# Designing a minibinder for ribosomal protein uL29

Our target is large ribosomal subunit protein uL29, from the Terrabacteria group.

Target sequence: MKYTDIKAMSDEELSKKLEEGRAELFNLRFQMATSQLDNTARVKTVKRDIARVQTEMRSRQIAAESAADQK

Starting binder, 92 residues: SREERKERLKRELISLQKELQKIVKSGDVEELLKLAEKVVDVAEEMGDGEAKRSVKSAAAAVRKTGSKVDIVKLQVALYKSLGLLYMKVRAQ

Computed backbone of the complex, before any changes:
């Protein structure tokens, strides 16, 4: 997932994307526990995408809090 | 036997997880809610009140709002609960 795609997302789209990433990670973890997952690269990719989404959401939260505190 | 019950629960949890994957792809909300009831039943049989409450609460939100966000939240609750229940069965 590209950085520019994340920046273009609304807060609602970011939240949905985060939840979808969590669902996929749980799915991959279950596959590892039950059927010997071969795609460790996919796990790393999903973890990275989750982290990037969380970072952007946190950045937006901090910016919103800073604006509110100025008043 | 206890070992036979344990293996039956493992198979059921794997089957439910596979069913969830199909339902998520189809987008069939009614089937998702039916699956949620099955997962609640398994959680209750295993005495896992947290999994039971988590799935019931998320399913109730979907029934109330029908929103896309609530549907995805229910999907997350189901995937998480199935994984946790499976690990508990393995540990017994």
């Amino acid at each position: 997932m590209k950085y520019t795609d994340i920046k273009a997302m609304s807060d609602e789209e970011l939240s949905k994307k985060l939840e979808e990433g969590r669902a996929e990670l749980f799915n991959l973890r279950f596959q590892m526990a039950t059927s010997q997952l071969d795609n460790t690269a996919r796990v790393k990719t999903v973890k990275r995408d989750i982290a990037r989404v969380q970072t952007e959401m946190r950045s937006r939260q901090i910016a919103a809090e800073s604006a509110a505190d100025q008043k | 036997s206890r070992e036979e019950r344990k293996e039956r629960l493992k198979r059921e949890l794997i089957s439910l997880q596979k069913e969830l994957q199909k339902i998520v792809k189809s987008g069939d909300v009614e089937e998702l809610l039916k699956l949620a009831e099955k997962v609640v039943d398994v959680a209750e049989e295993m005495g896992d009140g947290e999994a039971k409450r988590s799935v019931k609460s998320a399913a109730a939100a979907v029934r109330k709002t029908g929103s896309k966000v609530d549907i995805v939240k229910l999907q997350v609750a189901l995937y998480k609960s199935l994984g946790l229940l499976y690990m508990k069965v393995r540990a017994q």

Every structure and outcome we discuss is a computer prediction, and nothing has been measured at the bench.

## 1. K80→D

We begin with K80→D, a charge reversal in binder helix 4. The starting design, our current lead, cannot be placed reliably on the target, so K80 has no known partner. The variant underperforms in silico. Its position is also uncertain, leaving no contacts to explain why.

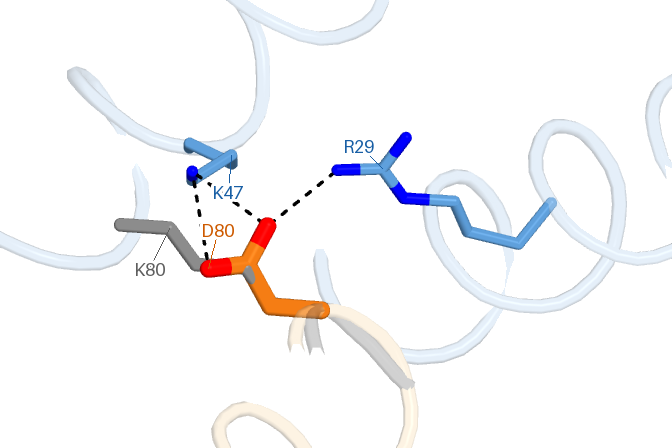
K80→D near target R29 and K47, with the old binder overlaid on the new pose; the old side chain is gray, the new one orange and target residues blue. Throughout, dashed lines are the polar contacts of just the one model drawn; a bond that most other predictions lack is treated as absent in the text.

## 2. I14→Q

In binder helix 1, I14→Q makes a hydrophobic residue polar, again with no reliable contacts to start from. This ranks lower. The binder still has no settled position, so the cause is unclear.

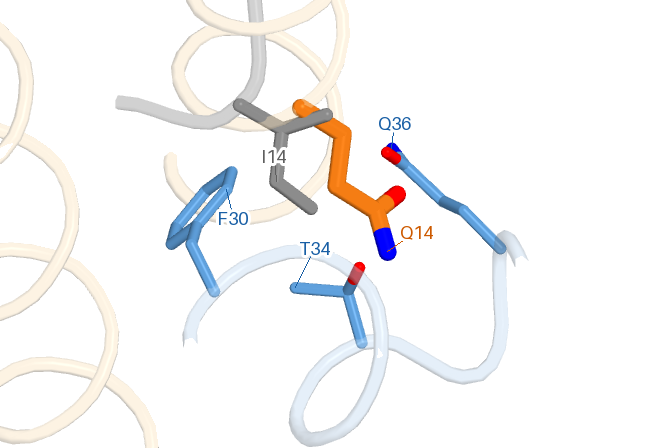
I14→Q with target F30, T34 and Q36.

## 3. K80→V

K80→V trades that same unplaced lysine for a short, nonpolar side chain. The variant comes out behind in the prediction. No dependable pose emerges, and we can say only that neither removing nor reversing this charge helps the starting design.

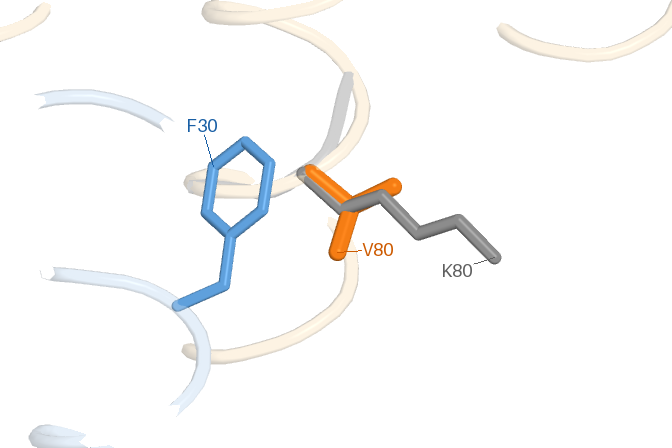
K80→V with target F30, the old binder overlaid on the new pose.

## 4. V76→A/K80→V/Y86→L

Now take V76→A/K80→V/Y86→L, which shrinks three helix 4 residues whose partners are unknown. The set is predicted to impair binding. The pose remains uncertain, and although K80→V ranks lower alone, we cannot tell what the other replacements contribute.

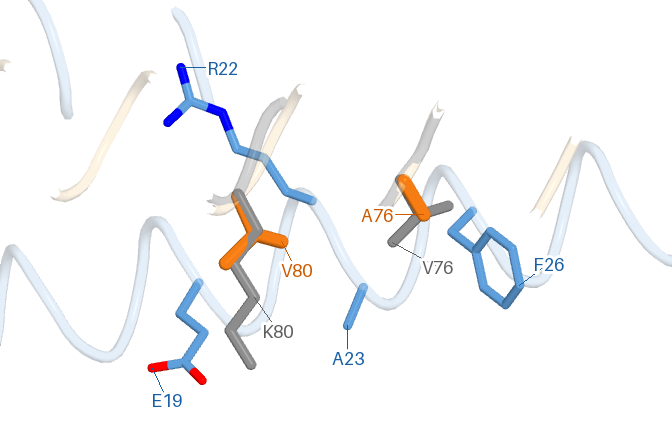
V76→A and K80→V with target E19, R22, A23 and F26.

## 5. V72→A

V72→A trims a helix 4 valine, also without established contacts, to a methyl group. This variant outperforms the start by a wide margin in silico and becomes the current lead. We now have a credible pose, with A72 resting against target E19. A likely reading is that the helices approach closely here, and branched valine holds them apart.

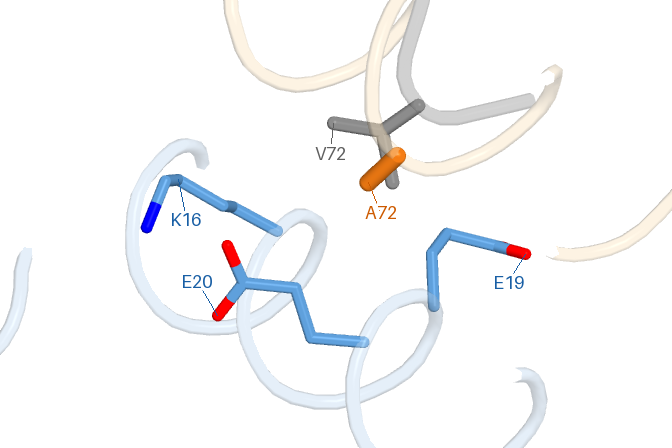
V72→A with target K16, E19 and E20.

## 6. Q21→Y/V76→W/Y86→Q

Consider Q21→Y/V76→W/Y86→Q. In the current lead, Q21 of helix 1 touches target N27 and hydrogen-bonds to target Q31. V76 nestles among target E19, R22, A23 and F26, while Y86 lies against target F30 and T34.

The variant ranks far lower, and its pose is no longer reliable. Tryptophan may be too large for the space around V76, but the other replacements remove an amide and an aromatic ring from the interface, so we cannot assign blame.

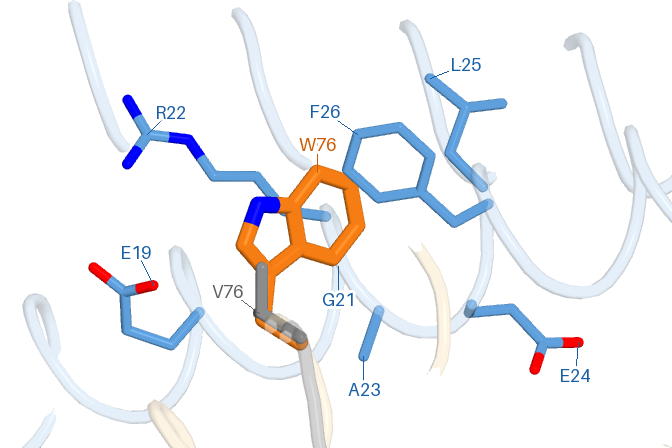
V76→W with target E19, R22, A23 and F26 among its neighbors, the variant overlaid on the earlier pose.

## 7. Q21→H

Q21→H changes only the glutamine that meets target N27 and Q31. It is predicted to be very harmful. Histidine just grazes N27, and the hydrogen bond to Q31 is gone. Glutamine's flexible amide probably reaches a position that a ring cannot.

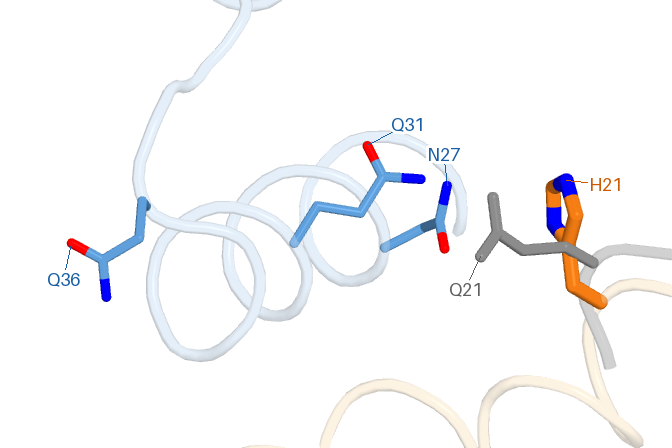
Q21→H with target N27, Q31 and Q36.

## 8. K73→H

Back in helix 4, K73→H replaces a lysine lying against target E19. The variant comes out far behind in the prediction. H73 hardly reaches E19, and binder V69 loses contact with target K16. Histidine is shorter and mostly neutral, so this glutamate likely prefers a long, positive neighbor.

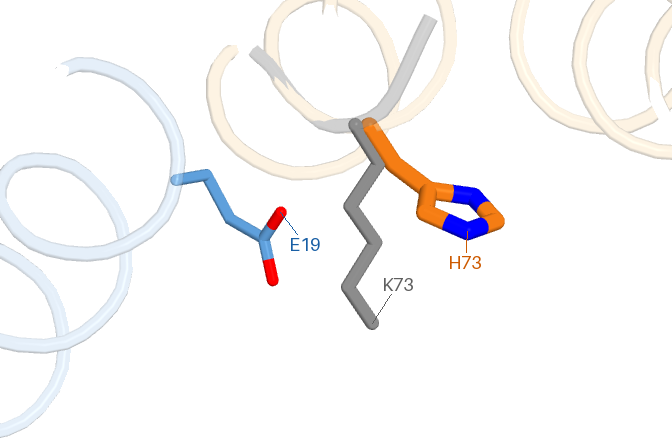
K73→H with target E19.

## 9. Q17→L

Binder Q17, in helix 1, hydrogen-bonds to target N27 and leans on target F30. Q17→L keeps roughly its size but makes it nonpolar. This is predicted to impair binding severely, and the binder loses its defined position. Leucine could suit a phenylalanine, but it cannot hydrogen-bond to N27, which is the probable cost.

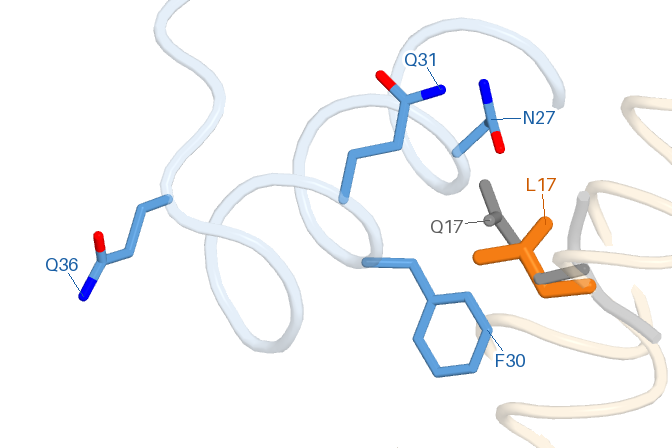
Q17→L with target N27, F30, Q31 and Q36.

## 10. A72→E

With A72→E, a glutamate replaces the methyl group beside target E19. The variant underperforms badly in silico. No trustworthy pose remains. We can infer two problems: extra bulk in a tight spot, and a negative charge near target E19 and E20.

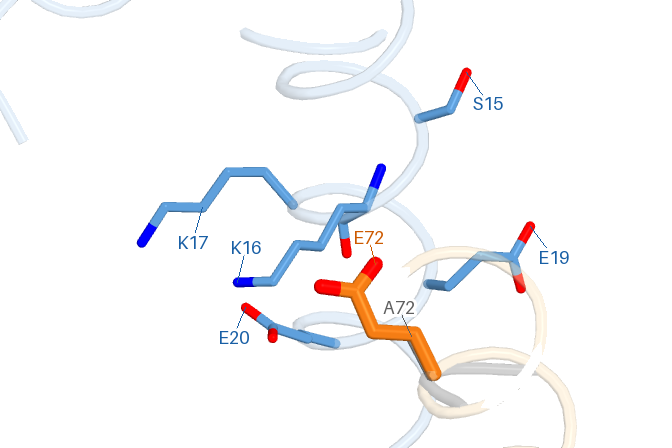
A72→E with target S15, K16, K17, E19 and E20, the variant overlaid on the earlier pose.

## 11. K80→E

In the current lead, K80 lies against the ring of target F26, and K80→E reverses its charge. The replacement ranks lower. Glutamate still touches F26, so the contacts do not explain the drop. Lysine's longer hydrocarbon stem or its charge may suit the ring better.

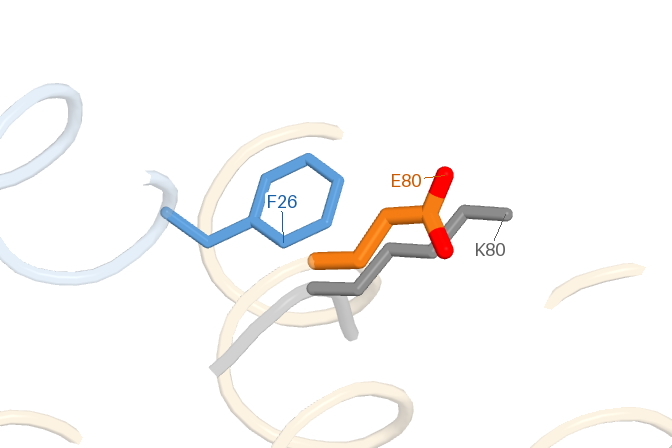
K80→E with target F26.

## 12. Q17→H

Q17→H offers a polar ring in place of the glutamine that bonds to target N27 and touches target F30. It is predicted to improve binding, giving us a new current lead. H17 keeps both interactions, so the contacts alone do not account for the gain. Perhaps histidine lies better against F30 while supplying the hydrogen bond that leucine cannot.

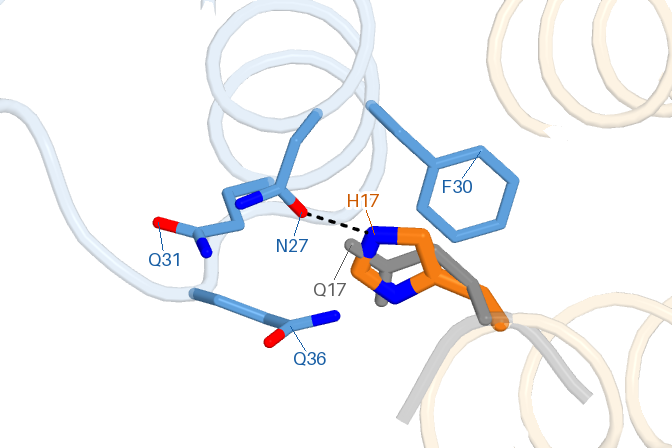
Q17→H with target N27, F30, Q31 and Q36.

## 13. K73→R/G83→L/Y86→W

K73→R/G83→L/Y86→W enlarges three residues along helix 4. Beforehand, K73 touches target E19, G83 only brushes target F30, and Y86 meets target F30 and T34.

The variant comes out ahead in the prediction, and we carry all three replacements forward in the current lead. R73 adds a salt bridge with E19. L83 fills space against target F26, R29 and F30. W86 keeps the tyrosine's partners and hydrogen-bonds to the backbone of target A33, although binder I14 loses contact with T34. Charge pairing, hydrophobic burial and the hydrogen bond could each help, and we cannot separate them.

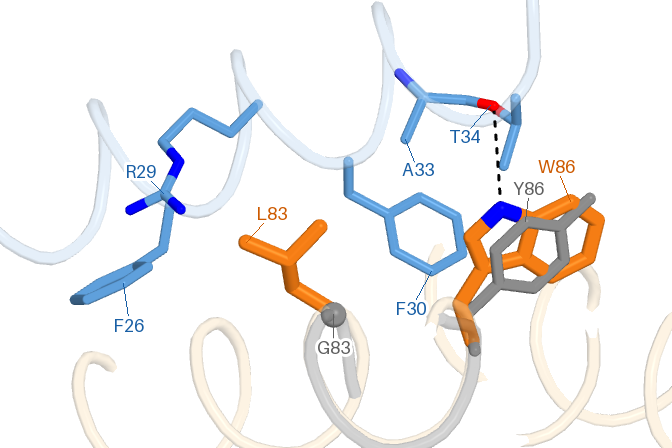
Y86→W and G83→L with target F26, R29, F30, A33 and T34.

## 14. L13→Q/K80→R/L83→Q

Next comes L13→Q/K80→R/L83→Q. L13, in helix 1, skims target F30; K80 touches target F26; and L83 contacts target F26, R29 and F30.

Together they are predicted to be very harmful. Q13 and R80 keep their predecessors' contacts, but Q83 retains only R29. Losing nonpolar cover over both phenylalanines is a plausible cause, though the other replacements may contribute.

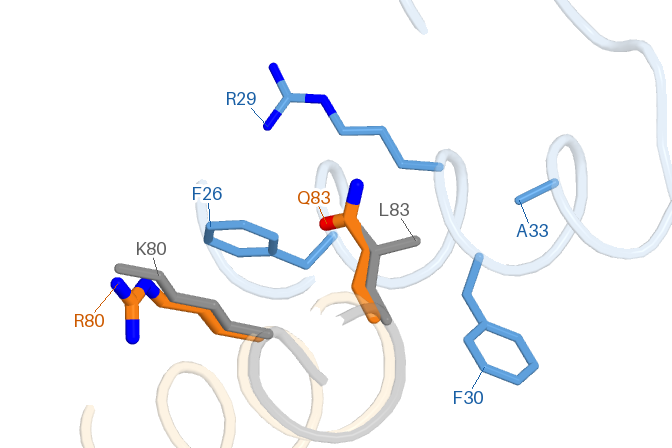
L83→Q and K80→R with target F26, R29, F30 and A33.

## 15. L13→I/A72→K/Y79→M

In L13→I/A72→K/Y79→M, we change the leucine at the edge of target F30, the alanine beside target E19, and a helix 4 tyrosine spanning target A23, F26 and N27.

The combination ranks much lower. I13 meets F30 more fully, and K72 touches target K16, E19 and E20, forming a salt bridge with E20. M79, however, keeps only N27. The lost aromatic packing, crowding at position 72, or both may outweigh those gains. A new salt bridge does not guarantee a better prediction.

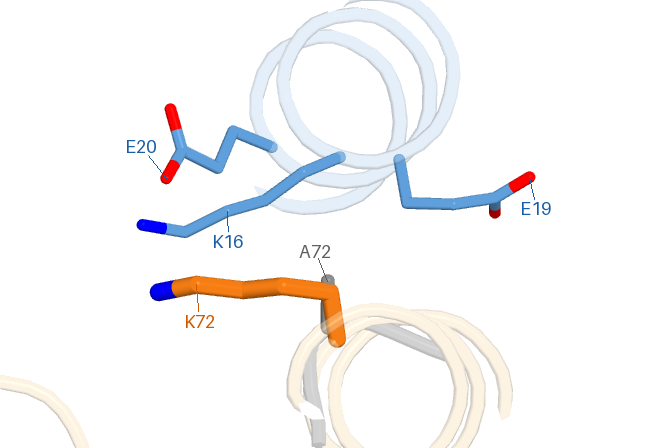
A72→K with target K16, E19 and E20.

## 16. A72→S

A72→S adds just a hydroxyl to the alanine facing target E19. The variant underperforms in silico, so the current lead stays. S72 still touches E19, but binder V69 loses contact with target S15. Even a small polar group may disturb this close fit, and serine is also less favorable in a helix.

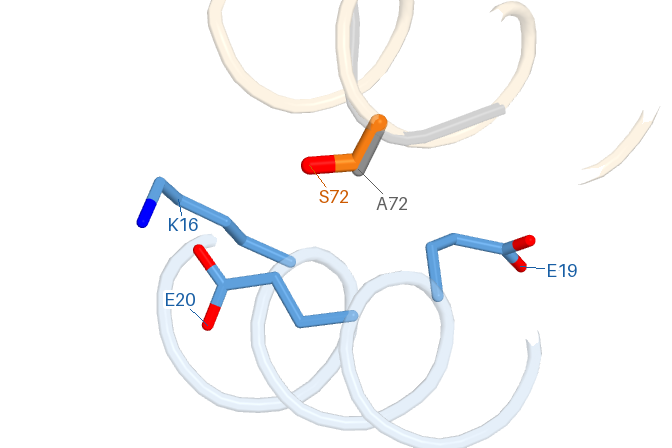
A72→S with target K16, E19 and E20.

## What this target wants

The best design overall is variant 13, which carries Q17→H/V72→A/K73→R/G83→L/Y86→W. It ranks far above the start and has a confidently predicted interface.

Final binder: SREERKERLKRELISLHKELQKIVKSGDVEELLKLAEKVVDVAEEMGDGEAKRSVKSAAAAVRKTGSKVDIARLQVALYKSLLLLWMKVRAQ

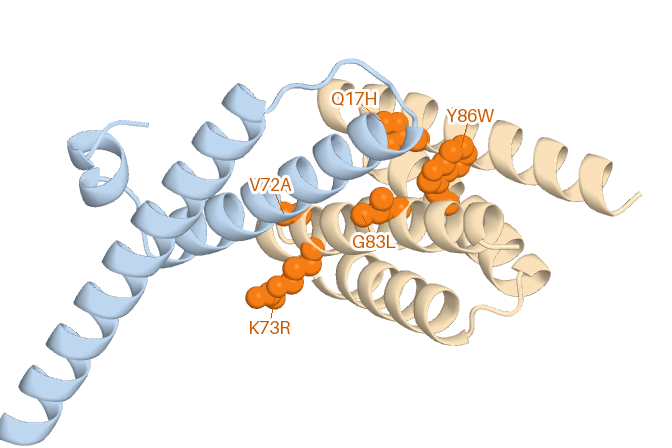
The final complex, with the target pale blue, the binder pale orange and side chains that differ from the start as orange spheres.

The predictions favor laying binder helix 4 along the target helix from S15 to T34. At one end, binder K68 and V69 meet target K16. Beside target E19, they favor small, nonpolar alanine at position 72 and a long, positive side chain at 73.

Farther along, the best model covers target F26 and F30 with binder V76, Y79, the stem of K80, L82 and L83, while W86 adds both a ring and a hydrogen bond. Support for V76, Y79, L83 and W86 comes from contacts and combined replacements, so their individual importance is less certain. In helix 1, the predictions favor residues that can hydrogen-bond: histidine at 17 for target N27, and glutamine at 21, which reaches target Q31 in an earlier lead.

They argue against bulk or polarity at binder position 72, histidine at 21 or 73, leucine at 17 and an acid at 80. More tentatively, they also discourage crowding position 76 or uncovering the target's two phenylalanines.